Q: What is the target, and where does the antibody sit?

A: It is an SIS domain-containing protein from Actinomycetes, possibly a single domain of it. The site spans short strands and neighboring loops and helices, mixing nonpolar patches with charged side chains.

Q: Here is the target: MTAEQTTFLGTGWTIGLAHEAALKNREASQSWTESYPAMDYRHGPIAIAAPNRVVWAFGPLPEGLAEQIETTGAGAVEPAIDPLASLVLAQRVALERALARGLDPDHPRSLTRSVIL

And the starting antibody Fv: VH: EVQLQESGPSLVKPSQTLSLTCSVTGDSISKHYWSWIRKFPGNKLEYMGYINYDGDTYYHPSLKSRISITRDTSKNQYYLQLNSVTTEDTATYYCARFNGYYWGQGTSVTVSS VL: DIVLTQSPATLSVTPGDSVSLSCRASQSVIIFLHWYQQKSHESPRLLIKYASQRLSGIPSRFSGSGSGTDFTLSINSVETEDFGMYFCQQTLTNNRTFGGGTKLEIK

The predicted pose of the binder on its target:
């Protein structure tokens, strides 16, 4: 069983957007989030990527990184939209994932922090 | 080039165990997550489960009591075992790399007396 | 469990027509919705991931849109090689549920 987790990646000016997305997700939903410059991700932080975990890129990923993320079973989300719009989308997605955890039909009022099969 | 190929019997009797092999070339099953999916008559697809590079598995809850996914890294193969089959298990079975980029050709299995 | 309902079940068109295929989820899948094509006697082929991200090598006439519960696969100017089955799949939950499919056929 793999705990839900989201990693936000940025390059250049969008690194700040990645950090903002991670902070807002932690604050809004108490989610496990991390953020990195995209160029640093494959050199260690990628080790926690797994199914049910998401890597959200603000801008194009460095060459070969999307394939590396695939090998982990994680999802690589790379919206082809304005990075500020992508930040809004990322925050909305994080909120909706937190609400979906709370709607587990087997445990409708269970703890929302963990994924139960 | 990554290729997956299913093999196994095309006919299985009710109450028996269905056993299929996925042979992988062009990639190592010690990397990635590897899935089994089946397509029923009438074009309904069902995700059955996966095995990963560490041998960890996930099984669809409706199959959990009957399904086993295993691997042999020395042969670069992974396997599906489905116990106590019925005619409702008649389907085309696919092996696939987890995120859907590579699929086998599929193997048709009929469960019939 | 999340149910994906695809409509129409069959769509009959002439090459050159533009079409839209619908996938509706019983509860929000956010953007964790993917589209596959399966032609006769072939394996499924991933076209679109995460609602709108077209895979490399997929023709630009294919596009995806939507979020939440309502998703659309659009094909601008259908070509003869496009006929076949189209499936949506959600991956928000571990069950990774598929829709029932839409058959795109020649009129």
């Amino acid at each position: 069983m793999t705990a839900e987790q989201t990693t936000f990646l940025g390059t250049g000016w969008t690194i700040g957007l990645a950090h903002e997305a991670a902070l807002k997700n932690r604050e809004a939903s108490q989610s496990w989030t991390e953020s990195y410059p995209a160029m640093d991700y494959r050199h260690g932080p990628i080790a926690i990527a797994a199914p049910n975990r998401v890597v959200w890129a603000f801008g194009p990923l460095p060459e070969g990184l999307a394939e590396q993320i695939e090998t982990t079973g994680a999802g690589a989300v790379e919206p082809a939209i304005d990075p500020l719009a992508s930040l809004v989308l990322a925050q909305r997605v994080a909120l909706e994932r937190a609400l979906a955890r709370g709607l587990d039909p087997d445990h409708p009022r269970s703890l929302t922090r963990s994924v139960i099969l | 080039e990554v290729q997956l190929q299913e093999s196994g019997p095309s006919l299985v009797k009710p109450s028996q165990t269905l056993s299929l092999t996925c042979s992988v070339t062009g990639d190592s099953i010690s990397k990635h997550y590897w899935s089994w999916i089946r397509k029923f008559p009438g074009n309904k697809l069902e995700y059955m489960g996966y095995i990963n590079y560490d041998g960890d598995t996930y099984y669809h809850p409706s199959l959990k009591s009957r399904i086993s996914i295993t691997r042999d890294t020395s042969k670069n193969q992974y396997y599906l075992q489905l116990n106590s089959v019925t005619t409702e298990d008649t389907a085309t079975y696919y092996c696939a790399r987890f995120n859907g980029y590579y699929w086998g050709q599929g193997t048709s299995v009929t469960v019939s007396s | 469990d999340i149910v994906l309902t695809q409509s129409p079940a069959t769509l009959s068109v002439t090459p050159g027509d533009s079409v839209s295929l619908s996938c509706r989820a019983s509860q929000s899948v956010i953007i964790f919705l993917h589209w596959y094509q399966q032609k006769s006697h072939e394996s499924p082929r991933l076209l679109i991931k995460y609602a709108s991200q077209r895979l490399s090598g997929i023709p630009s006439r294919f596009s995806g849109s939507g979020s939440g519960t309502d998703f659309t696969l659009s094909i601008n100017s259908v070509e003869t090689e496009d006929f076949g089955m189209y499936f949506c799949q959600q991956t928000l939950t571990n069950n990774r549920t598929f829709g029932g499919g839409t058959k795109l056929e020649i009129k």

What is the evidence?

A: Every structure and outcome comes from computer prediction, with no binding measured. Numbering runs sequentially along each chain; antibody residues are marked heavy or light, and the rest are the target's.

Q: With the starting antibody as the baseline, what do heavy Y101I and light Y50V do?

A: Predicted affinity decreases. Heavy Y101 lies against target E70, and light Y50 covers G75 and V77. Neither replacement holds a contact, probably for lack of reach, and light F32 also leaves R97.

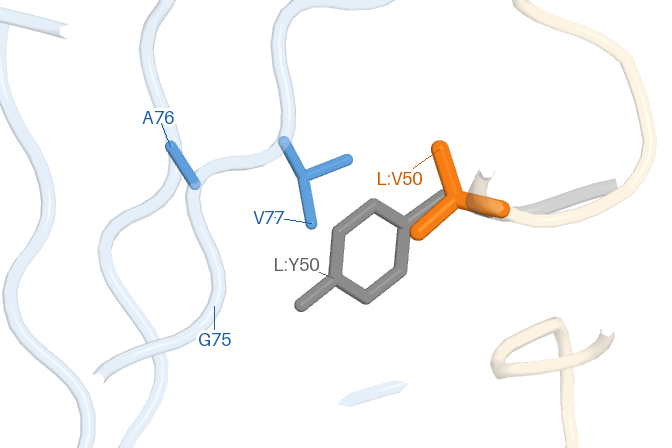
Light Y50V near target G75, A76 and V77, with the old side chain gray, the new one orange and target residues blue. Here and below, any dashes link polar atoms that lie close in one sampled model; the text counts only contacts that most of the models share.

Q: And heavy F98L with light S28T?

A: The predicted effect is strongly negative. In the baseline, heavy F98 in CDR-H3 rests on target P51 and G73, while light S28 hydrogen-bonds to E96. The variant has no reliable placement, so its contacts cannot be read.

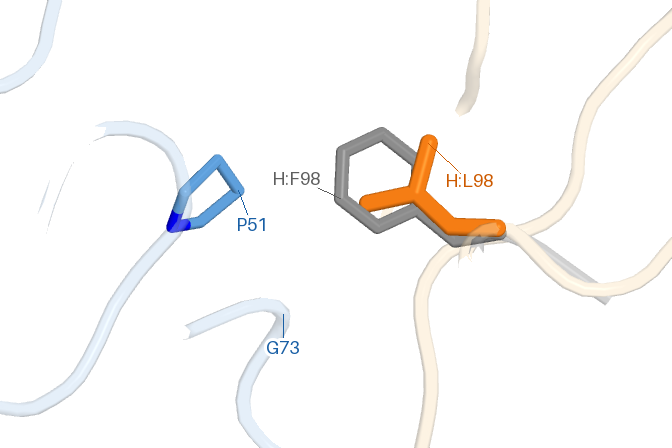
Heavy F98L, overlaid on the baseline pose, beside target P51 and G73.

Q: What if heavy F98L accompanies heavy N99S?

A: Predicted binding is reduced. The leucine still meets target P51 and G73, and the serine adds a hydrogen bond to E70, but heavy Y101 loses its hold on E70. A new hydrogen bond does not guarantee a net gain.

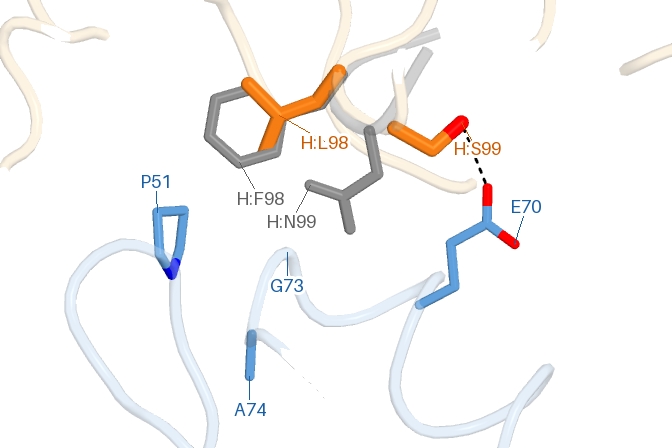
Heavy F98L and N99S with target P51, E70, G73 and A74.

Q: How about heavy Y101K and light I30Y?

A: This design comes out far behind in the prediction, with no dependable pose. Lysine might seem to suit target E70, but it costs the ring's packing. Light I30 fits against V93, E96 and R97 on a helix, where tyrosine may be too bulky.

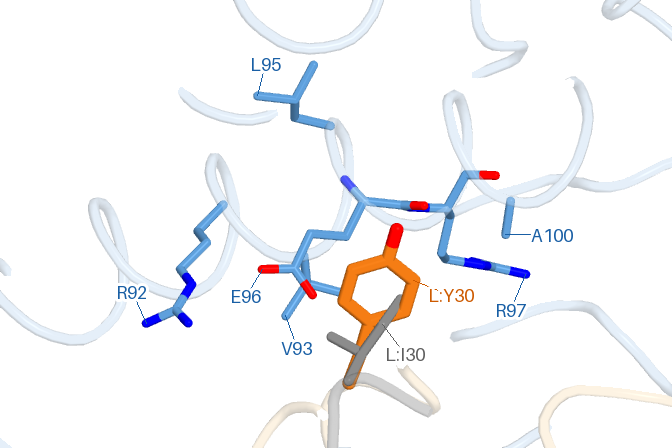
Light I30Y, overlaid on the baseline pose, near target V93, E96 and R97.

Q: Heavy R97A with light S28R?

A: Predicted binding is essentially unchanged. The heavy chain gives up a salt bridge to target E70, while light R28 turns a hydrogen bond with E96 into a salt bridge. The pose shifts, moving heavy F98 from P51 and G73 to T71. Gains and losses may cancel, and the baseline stays.

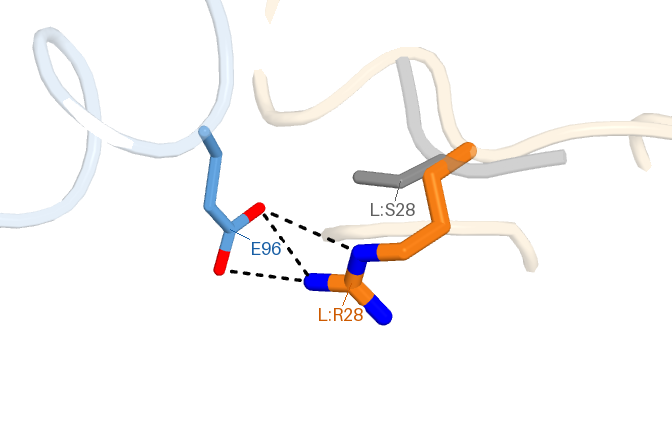
Light S28R beside target E96.

Q: What happens with heavy Y33F and light I30G?

A: They are predicted to destabilize the complex severely, leaving its arrangement uncertain. Heavy Y33, which spans target P51, T72 and G73, loses its hydroxyl, and light I30 loses the whole side chain that meets the helix. Either could matter.

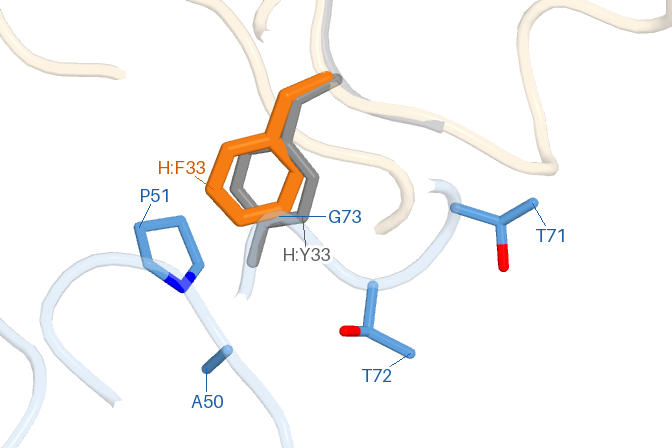
Heavy Y33F, overlaid on the baseline pose, near target P51, T72 and G73.

Q: And heavy Y33I, heavy N99K and light Q53L together?

A: Predicted affinity decreases sharply, and no trustworthy pose emerges. The design removes the ring over target P51, lengthens a side chain already against E70, and drops the amide through which light Q53 hydrogen-bonds to the E78 backbone.

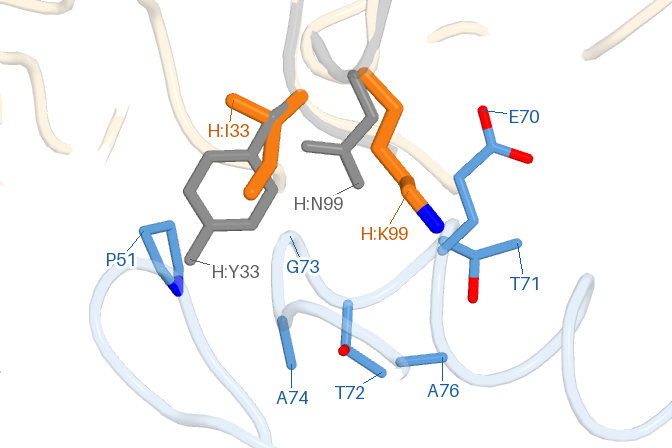
Heavy Y33I and N99K, overlaid on the baseline pose, near target P51, E70 and G73.

Q: What about heavy H32S with light Y50Q?

A: Predicted binding is greatly reduced, with no clear docking. Both replacements remove rings, one against target T71, the other over G75 and V77. Glycine leaves the backbone exposed, a surface that a flat ring plausibly covers better than glutamine.

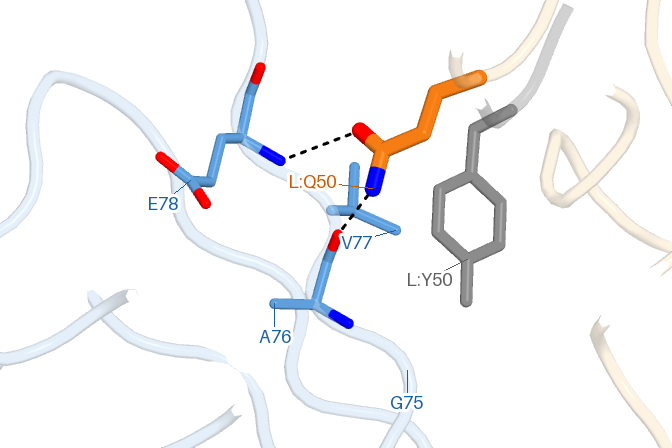
Light Y50Q near target G75, A76, V77 and E78.

Q: Heavy F98K and light S28Y?

A: The pair falls far behind in the prediction, and its position is unresolved. Lysine brings charge to the uncharged target P51 and G73 patch, while tyrosine may crowd the serine's spot beside E96.

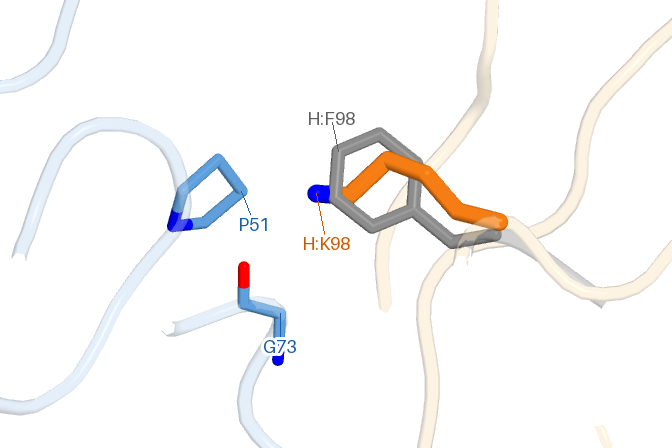
Heavy F98K, overlaid on the baseline pose, beside target P51 and G73.

Q: How does heavy R97L with light I31L fare?

A: The predicted effect is heavily negative, without a credible pose. The salt bridge to target E70 goes, though an earlier design tolerates that loss. Light I31 nestles against W56, where leucine's different branching might fit poorly.

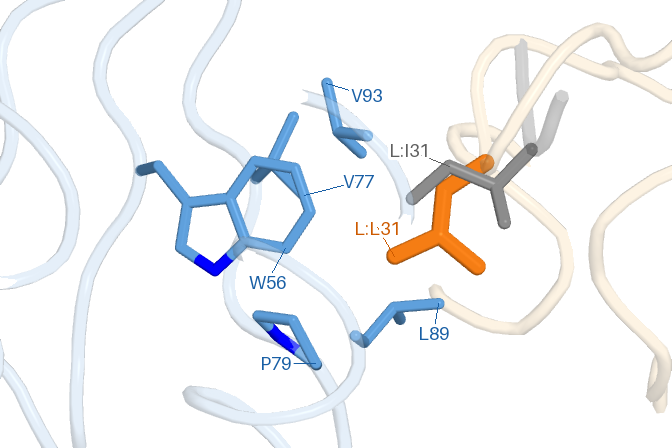
Light I31L near target W56, V77 and L89.

Q: And light K49I with light Y50I?

A: Predicted affinity drops steeply, and the placement is unreliable. Light K49, a framework residue, only grazes target A76 and E78, while light Y50 covers the strand at G75 and V77. Branched aliphatic side chains offer neither the charge nor the flat face.

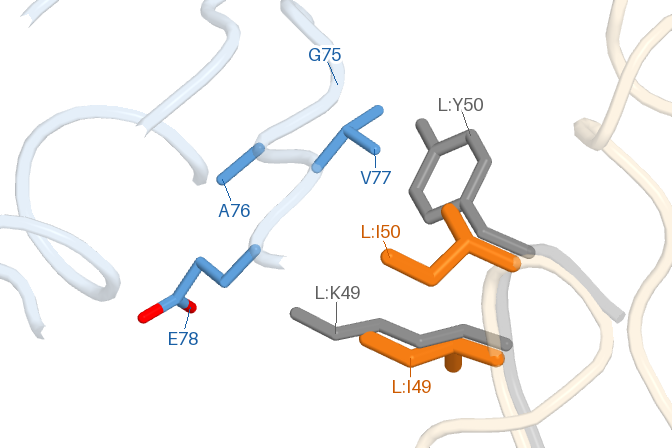
Light K49I and Y50I, overlaid on the baseline pose, along target G75 to E78.

Q: What do heavy Y53K and heavy Y101R do?

A: Predicted binding stays about level, so the baseline stands. The lysine settles on target T71, which the tyrosine only brushes, but the arginine has no lasting contact with E70. Hydrogen bonds from heavy Y33 to the T72 backbone and heavy N99 to E70 may offset lost packing.

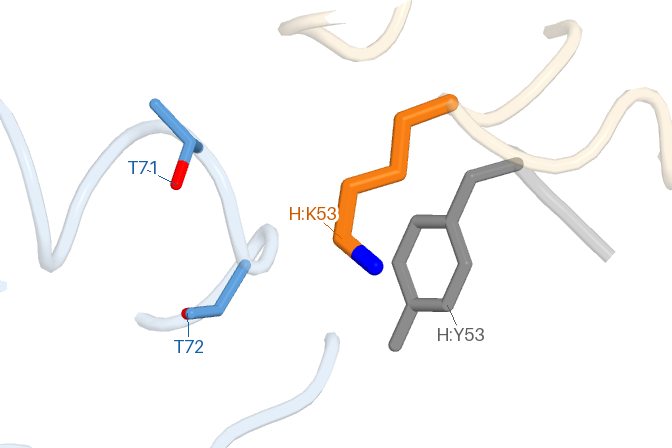
Heavy Y53K beside target T71 and T72.

Q: What about light S52I and light L92H?

A: The predicted effect is positive, making this the new baseline. Light S52 has no steady partner, whereas isoleucine reaches nonpolar target L89. Light L92 merely skims R97, whereas histidine hydrogen-bonds to E4. Light K49 also bonds to the A76 backbone, although light F32 leaves V93 and R97. Either replacement could supply the gain.

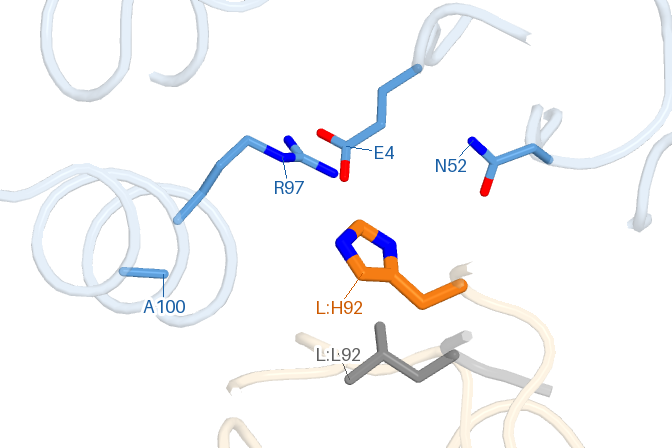
Light L92H near target E4, N52 and R97.

Q: From there, heavy Y101K, light Y50F and light Q53K?

A: They are predicted to destabilize the complex greatly, and no convincing pose forms. Heavy Y101 leaves its packing role at target E70, light Y50 loses its hydroxyl near V54, G75 and V77, and lysine displaces the amide bonded to the E78 backbone. Positive charge near glutamates seems insufficient.

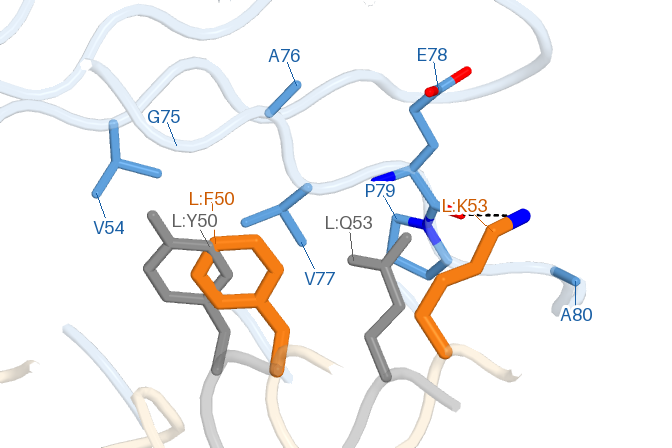
Light Y50F and Q53K near target V54, G75, V77 and E78.

Q: Light I30L with light F32Q?

A: Predicted affinity increases substantially, and both carry into the baseline. The leucine touches target V93 as well as R97, the glutamine keeps the ring's contact with V54, and light I52 now reaches P79. These modest changes do not fully explain so large a gain.

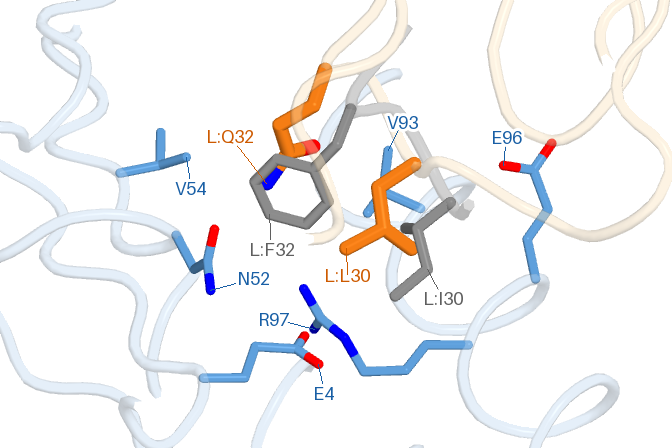
Light I30L and F32Q near target V54, V93 and R97.

Q: How about heavy Y50F, light Y50W and light Q53Y?

A: Predicted binding is much reduced, with the pose in doubt. Heavy Y50 hardly meets target P51. The larger light-chain rings may crowd the stretch from G75 to E78, where the glutamine's backbone hydrogen bond is also at stake.

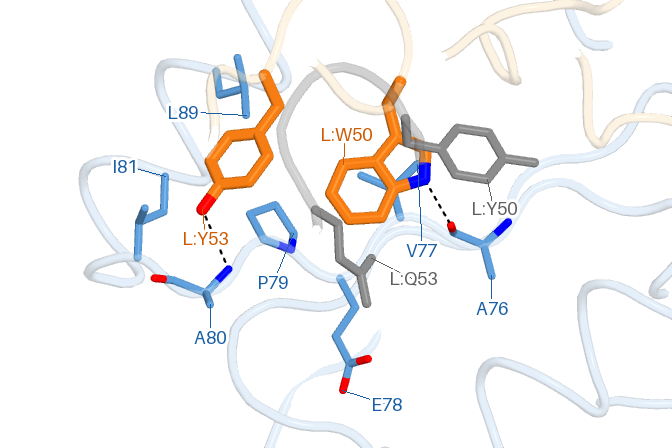
Light Y50W and Q53Y near target V77, E78 and P79.

Q: And heavy Y53I with heavy R97F?

A: This design comes out behind in the prediction. Heavy position 53 only grazes target T71 either way, and heavy 97 has no steady contact before or after. The cost may be indirect, since heavy H32 loses its packing on T71 and heavy N99 on E70.

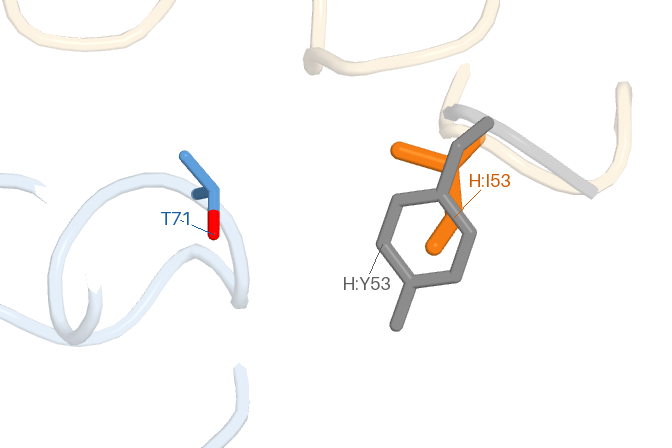
Heavy Y53I beside target T71.

Q: What of light S28H, L30S and T91V?

A: Predicted binding is improved, and this becomes the baseline. Where light S28 just brushes target A100, histidine lies across E96, R97 and A100. Light S30 largely gives up the leucine's packing, perhaps making room. Light position 91 stays marginal at N52, while light Q32 gains a hydrogen bond to that residue's backbone. No replacement can be credited alone.

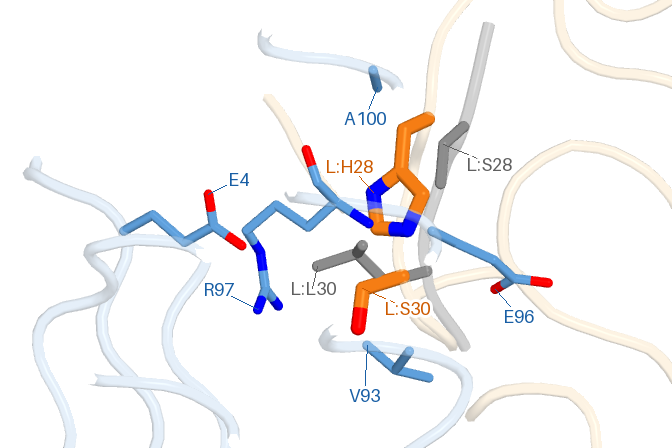
Light S28H and L30S near target V93, E96, R97 and A100.

Q: Which design is best overall?

A: That last one, far ahead of the start in the prediction and with a confidently modelled interface. It carries light S28H, I30S, F32Q, S52I, T91V and L92H, with the heavy chain unchanged: VH: EVQLQESGPSLVKPSQTLSLTCSVTGDSISKHYWSWIRKFPGNKLEYMGYINYDGDTYYHPSLKSRISITRDTSKNQYYLQLNSVTTEDTATYYCARFNGYYWGQGTSVTVSS VL: DIVLTQSPATLSVTPGDSVSLSCRASQHVSIQLHWYQQKSHESPRLLIKYAIQRLSGIPSRFSGSGSGTDFTLSINSVETEDFGMYFCQQVHTNNRTFGGGTKLEIK

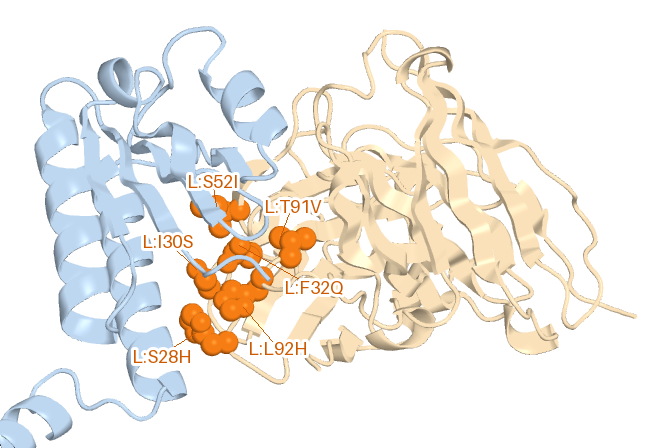
The final complex, with the target pale blue, the antibody pale orange and the changed side chains as orange spheres.

Q: So what does this target want from a binder?

A: The predictions favor rings over its exposed loop and strand: heavy Y33 and F98 on target P51 and G73, and light Y50 on V54, G75 and V77. Its nonpolar W56, P79 and L89 suit the isoleucines at light 31 and 52, and its helix at E96 to A100 suits light H28 alongside a small residue at light 30.

Polar partners complete the modelled interface: heavy N99, heavy Y101 and light K49 for target E70, light Q53 for the E78 backbone, light Q32 and N94 for N52, light H92 for E4, and light framework S67 and G68 for E96.

The predictions discourage replacing those central rings or light Q53, and adding positive charge merely because a glutamate is near. Since the replacements come in groups, these are tendencies rather than verdicts on single residues.